The target is a heavy-metal-associated domain-containing protein from Staphylococcus, possibly a single domain of it.

Target sequence: MQIDRVFVEGLDEEQQRTDLTQRLNHMIGVKGVSIDGHLQCVTLKYETPMNLNTLEKEIYDAGFKVLRTVKGEITNE

Starting nanobody, numbered sequentially along the chain: DVQLVESGGGLVQPGGSLRLSCAASESGFISGIMAWYRQGPGEQRELVAVILDSDSTLYADSVKGRFTISRDNAKNMVYLLMSNLRPEDTAVYYCNRGSNAPWGQGTQVTVSS

Co-folded model of the target and the binder:
Amino acid sequence: MQIDRVFVEGLDEEQQRTDLTQRLNHMIGVKGVSIDGHLQCVTLKYETPMNLNTLEKEIYDAGFKVLRTVKGEITNE
Amino acid sequence: DVQLVESGGGLVQPGGSLRLSCAASESGFISGIMAWYRQGPGEQRELVAVILDSDSTLYADSVKGRFTISRDNAKNMVYLLMSNLRPEDTAVYYCNRGSNAPWGQGTQVTVSS
Repeated sequence: MQIDRVFVEGLDEEQQRTDLTQRLNHMIGVKGVSIDGHLQCVTLKYETPMNLNTLEKEIYDAGFKVLRTVKGEITNE
Repeated sequence: DVQLVESGGGLVQPGGSLRLSCAASESGFISGIMAWYRQGPGEQRELVAVILDSDSTLYADSVKGRFTISRDNAKNMVYLLMSNLRPEDTAVYYCNRGSNAPWGQGTQVTVSS
């Protein structure tokens, strides 16, 4: 289980955040999504072989711009 | 209500090959991201192979180089070609598209001498 954070431009509106959360939660291997609107930060909990690059691409395909990522430690939570 | 039906499992010797099939009941259902999972005796269901909407593929380390996921959109089918099978590949195999899709009954693969 991996947890990573993705900083994203364009998450100013609550509806945009809700839509992105639902989109990512339905993806194969995704176990949790939370978005901090103040930080514009998406926290992704997911399992291998799903990977961060694929999840970043989904964020781009949803119409948002990824600014940077911070990889977290693997957890069982 | 989409139904996913897995088939093609069976008893096979170590080193053998099988091709699993996943049939979707509705046209277009399998054109997005699809995956194969497996559940061994007493284990949790684990993600084994993924095919992306771009047709790029991802594999768990335990099956990389031995398993190949593919799809045929015209037939509404997803496949898992398994080669060089090992006893630890013994499991019920399921296909799925994510958290909103119902699970099928799966297909049993048993690898034993």

All structures, and whether each change helps or harms binding, are computed predictions that no measurement has confirmed.

The first design introduces Y59K/S99E into the nanobody. Tyr59 in CDR2 grazes target Pro49, while Ser99 in CDR3 hydrogen-bonds to the backbone of target Asn25. The pair is disfavored by the calculation, and the starting sequence remains the incumbent, the best design so far. No reliable pose emerges, but glutamate cannot donate a hydrogen bond as serine does, which may contribute.

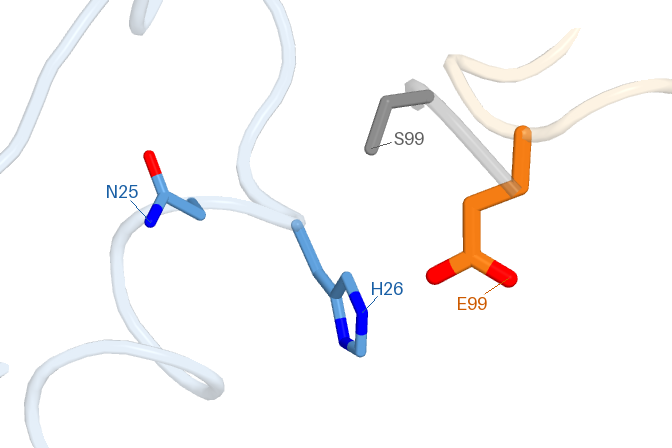
S99E is shown beside target Asn25 and His26, with the old side chain gray, the new one orange and target residues blue. Each close-up shows one of several predicted models, with close polar atoms joined by dashes; some don't hold up in repeat predictions, and the text doesn't count them.

L52N/R97L alters Leu52 in CDR2, which rests against target Thr54, and Arg97 in CDR3, which brushes target His26 and Ile28. This design is inferior by the score, and its placement is uncertain. Polar asparagine may replace leucine's packing poorly, though the loss of arginine could matter as much.

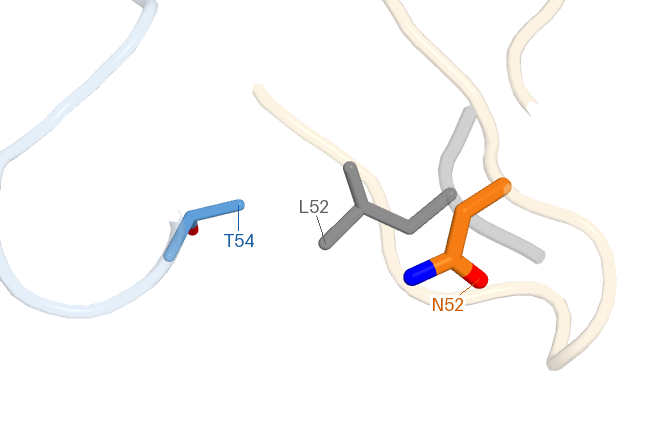
L52N is overlaid on the earlier pose beside target Thr54.

R97I changes the same arginine alone, at its marginal contact with target His26 and Ile28. It is predicted to destabilize the complex and yields no dependable pose. Such light contacts do not explain the result; arginine may instead support the conformation of CDR3.

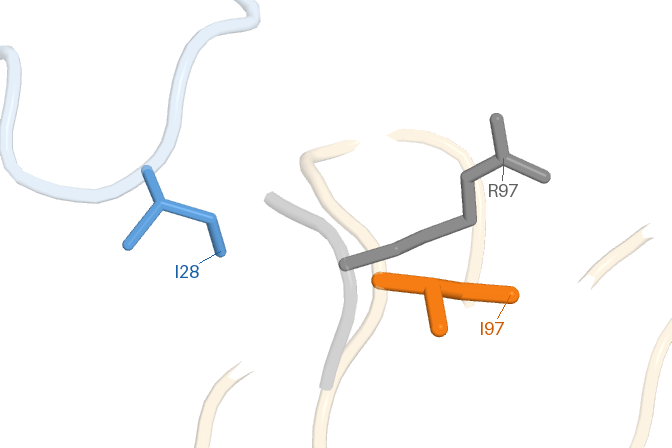
R97I is overlaid on the earlier pose near target Ile28.

L58F/Y59L enlarges CDR2 Leu58, which packs against target Pro49, and shrinks Tyr59, which only skims that proline. The calculation disfavors the combination and leaves the binding geometry unresolved. A rigid ring at position 58 may fit less well than leucine, but the two effects cannot be separated.

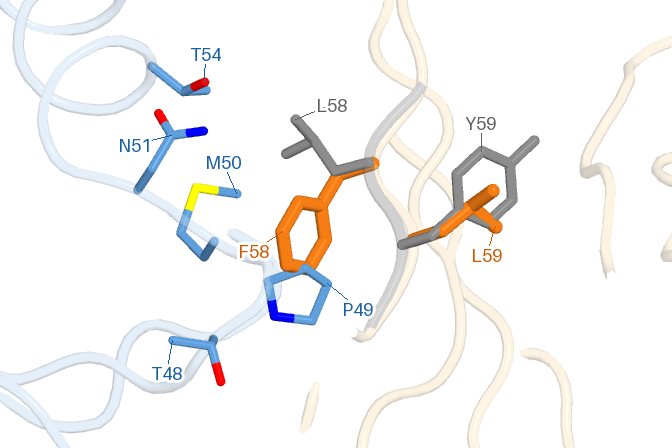
L58F/Y59L is overlaid on the earlier pose around target Pro49 and Met50.

T57I/G98S changes Thr57 in CDR2, which has no lasting target contact, and Gly98 in CDR3, which lightly meets target His26 and Ile28. The design is favored by the calculation and becomes the incumbent. Ile57 still lacks a steady contact, whereas Ser98 packs against target His26 and hydrogen-bonds to its backbone. Binder Ser99 gains hydrogen bonds to the backbone of target His26 and Met27, and binder Ile33 now packs against that methionine. Better anchoring of CDR3 is a plausible cause, although neither mutation is isolated.

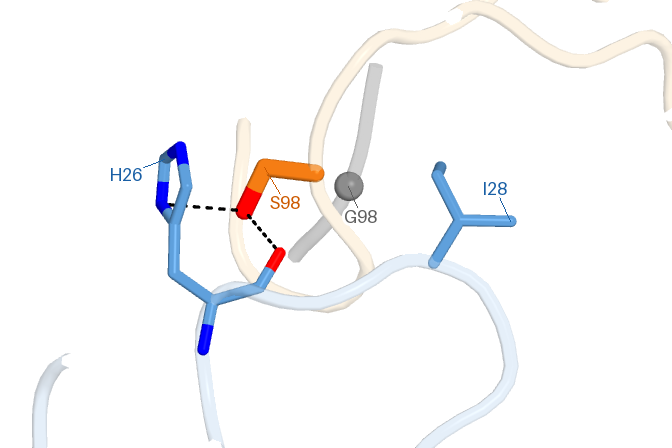
G98S is shown with target His26 and Ile28.

Y59F/S98L removes the hydroxyl of Tyr59, at the fringe of target Pro49, and replaces Ser98, bonded to target His26. It is predicted to be severely damaging, with no credible pose. Leucine lacks serine's hydrogen-bonding group and may crowd a loop lying close to the target backbone.

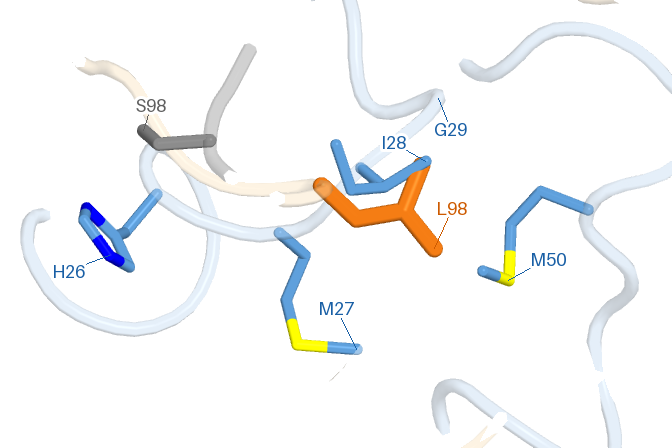
S98L is overlaid on the earlier pose near target His26, Met27 and Ile28.

I33Q/S99Y replaces Ile33 in CDR1, which lies against target Met27 and Ile28, and Ser99, which bonds to the target backbone at Asn25, His26, Met27 and Val30. The pair is predicted to stabilize the complex and is carried forward. Gln33 keeps the packing and adds hydrogen bonds to the backbone of target His26 and Ile28, while Tyr99 gives up serine's bonds and merely grazes target Lys31. Binder Leu52 moves from target Thr54 to Met50, which binder Leu58 also reaches. Binder Ser98 loses its hydrogen bond, and binder Tyr37 its packing against target Ile28. Polar anchoring thus appears to pass from CDR3 to CDR1, though the gain belongs to the mutations jointly.

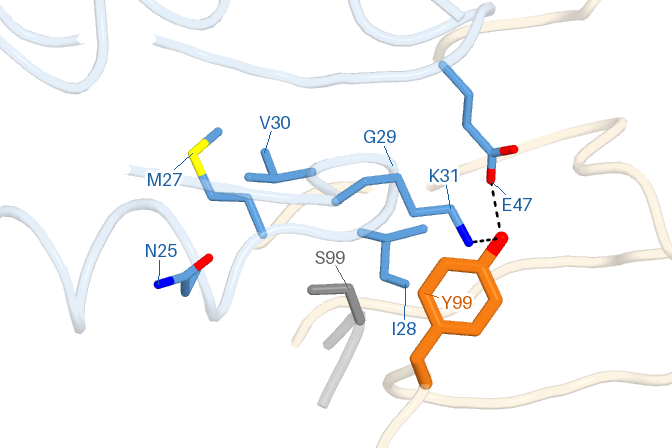
S99Y is shown among target Asn25, Met27, Val30 and Lys31.

Q33L/L58A changes that backbone-bonded glutamine together with Leu58, which covers target Pro49 and Met50. The design is far inferior by the score and cannot be placed reliably. Leucine cannot make the amide's hydrogen bonds and alanine offers little nonpolar surface, so both contact regions probably suffer.

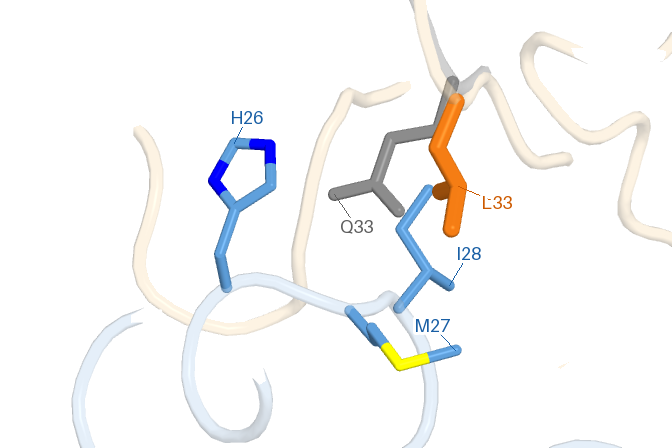
Q33L is overlaid on the earlier pose beside target His26, Met27 and Ile28.

Q33Y/L52P puts a ring in place of Gln33, against target His26 to Ile28, and proline in place of Leu52, against target Met50. The calculation strongly disfavors it and settles on no clear pose. Tyrosine may be too bulky to reproduce glutamine's bonding geometry, and proline may distort CDR2.

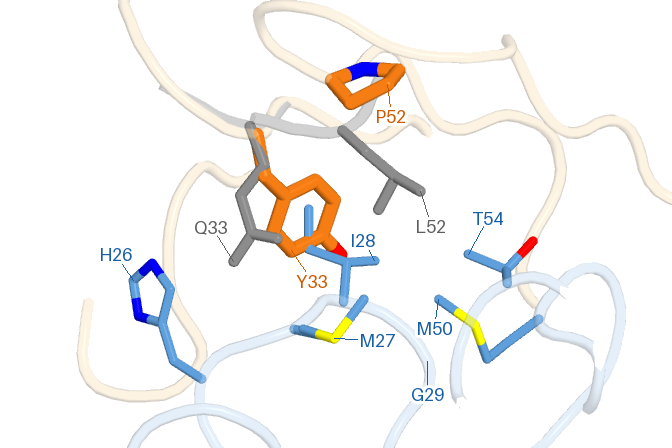
Q33Y/L52P is overlaid on the earlier pose near target His26, Ile28 and Met50.

In Q33L/R97V, the same glutamine is exchanged along with Arg97, now in faint contact with target Ile28 only. A large destabilization is predicted, without a trustworthy pose. Loss of the amide's bonds is a likely contributor, and valine resembles the isoleucine already disfavored at position 97.

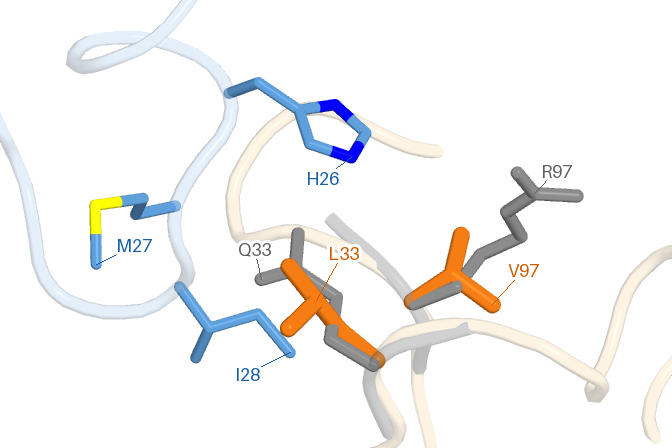
Q33L/R97V is overlaid on the earlier pose beside target His26, Met27 and Ile28.

Q33M/D53N substitutes methionine for Gln33 at the target backbone and neutralizes CDR2 Asp53, which just reaches target His26. The result is far inferior by the score, and its geometry is uncertain. Methionine approximates glutamine's length and flexibility, which suggests that shape alone is insufficient, although Asp53 may also matter.

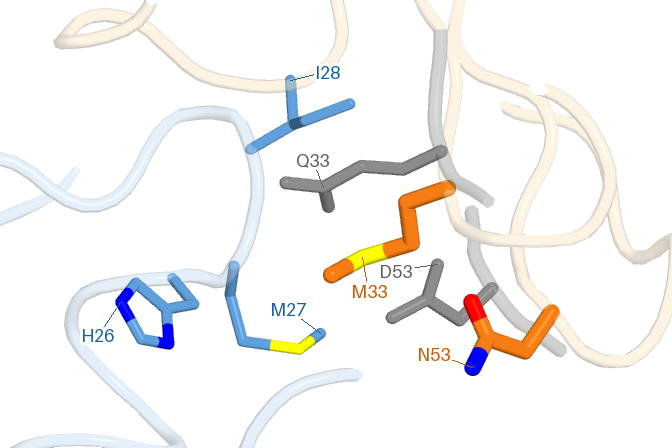
Q33M/D53N is shown with target His26, Met27 and Ile28.

Q33I/Y99T returns the hydrogen-bonding Gln33 to isoleucine and shortens Tyr99, which skims target Lys31. It is predicted to be highly damaging, and no convincing pose results. Isoleucine served earlier alongside Ser99, so this design may lack both the CDR1 anchor and the former CDR3 one.

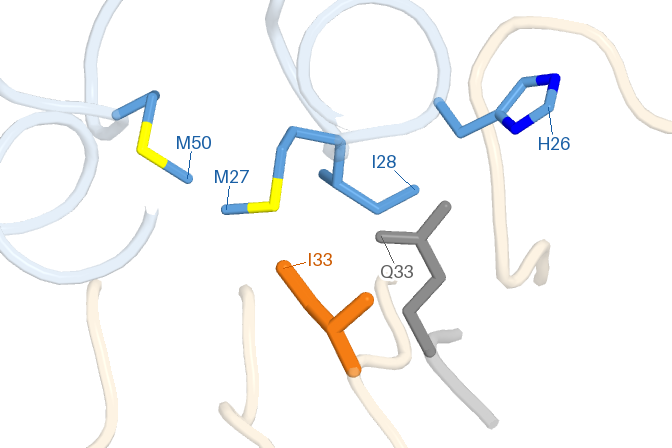
Q33I is shown with target His26, Met27, Ile28 and Met50.

Q33L/N96S pairs leucine at the backbone-binding position 33 with a smaller replacement for CDR3 Asn96, which brushes target Ile28. The design is heavily disfavored by the calculation. Its contacts cannot be assigned, but the missing glutamine is again a plausible cause.

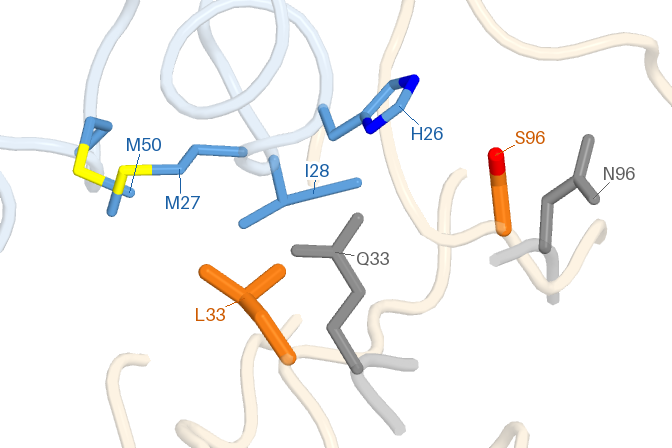
Q33L/N96S is shown near target His26, Met27, Ile28 and Met50.

L52K/N96L changes Leu52, packed against target Met50, and Asn96, at the edge of target Ile28. It is predicted to destabilize the complex greatly and has no well-defined pose. Lysine may bring a poorly solvated charge into a nonpolar contact, while the share due to Leu96 is unknown.

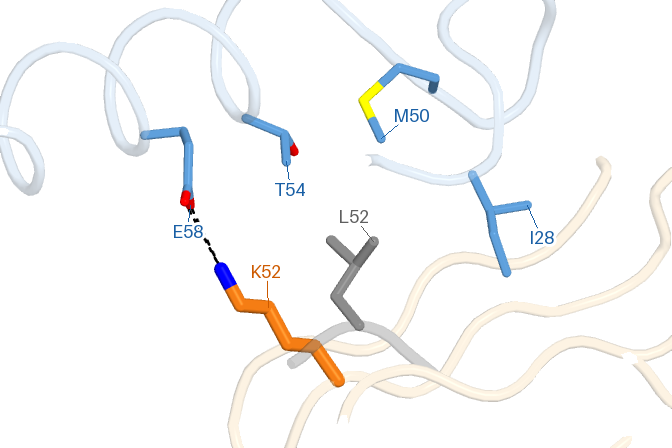
L52K is shown with target Ile28, Met50, Thr54 and Glu58.

M34W enlarges CDR1 Met34, which makes only glancing contact with target Ile28. The mutation is predicted to be tolerated, with essentially no change, and the incumbent stays. Trp34 remains as peripheral as methionine, and a new hydrogen bond between binder Asp53 and target His26 brings no evident net benefit.

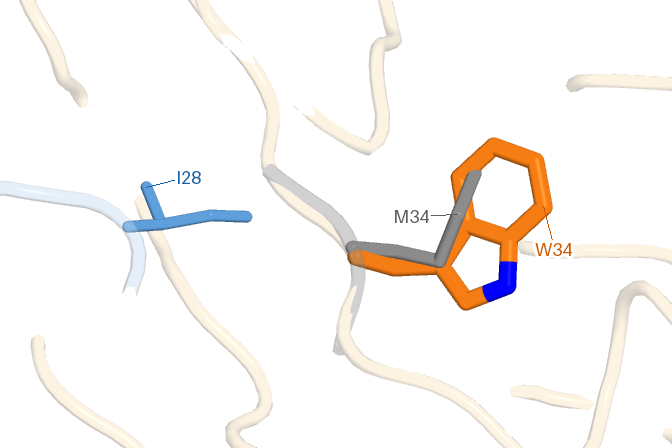
M34W is shown beside target Ile28.

Y59R/Y99K places positive charges at two tyrosines, Tyr59 lightly touching target Pro49 and Tyr99 lightly touching target Lys31. The calculation strongly disfavors the pair. Arg59 remains marginal, Lys99 sits close to target Lys31, and binder Leu52 loses its packing against target Met50. Repulsion between the lysines probably contributes.

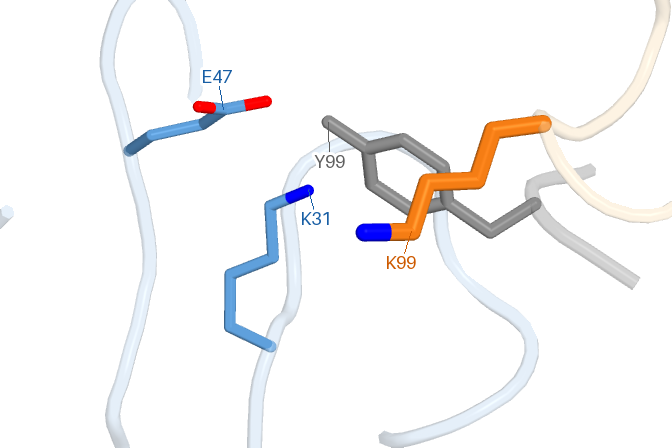
Y99K is shown with target Lys31 and Glu47.

S98G removes the side chain of Ser98, which in the incumbent only grazes target Ile28. This reversion is predicted to be advantageous and is retained. Gly98 makes the same slight contact, but neighboring Tyr99 now packs against target Asn25 and His26. With serine's hydrogen bond already gone, glycine may cost little and let the loop seat the ring against the target helix.

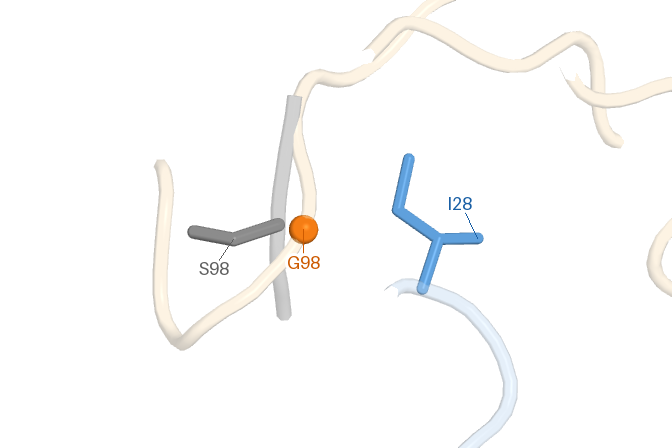
S98G is shown beside target Ile28.

The best design overall carries I33Q/T57I/S99Y: DVQLVESGGGLVQPGGSLRLSCAASESGFISGQMAWYRQGPGEQRELVAVILDSDSILYADSVKGRFTISRDNAKNMVYLLMSNLRPEDTAVYYCNRGYNAPWGQGTQVTVSS

It is far superior to the starting nanobody by the score, and its interface is predicted with moderate confidence.

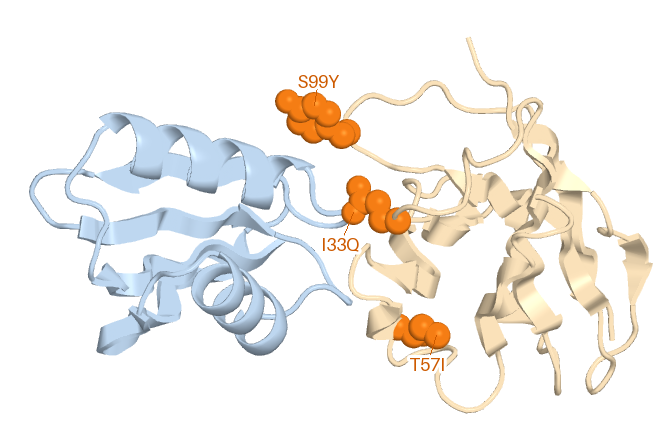
The whole final complex is shown with the target pale blue, the binder pale orange and side chains that differ from the start as orange spheres.

The predictions favor a binder that surrounds target Ile28 with nonpolar surface while hydrogen-bonding to the adjacent backbone. Binder Ala35, Val50 and framework Leu47 supply that surface, and Gln33 both packs and bonds. Binder Leu47, Leu52 and Leu58 together cover target Pro49 and Met50, where aliphatic side chains appear suitable. In CDR3, the preferred arrangement is an aromatic Tyr99 against target Asn25 and His26, preceded by flexible Gly98. Binder Ile57 has no demonstrated role of its own.

The calculation disfavors isoleucine in place of binder Arg97. On the less direct evidence of paired mutations, it also argues against removing the binder's amide at position 33, placing polar residues or proline at 52, resizing Leu58, adding bulk at 98, or introducing charge at 59 and 99.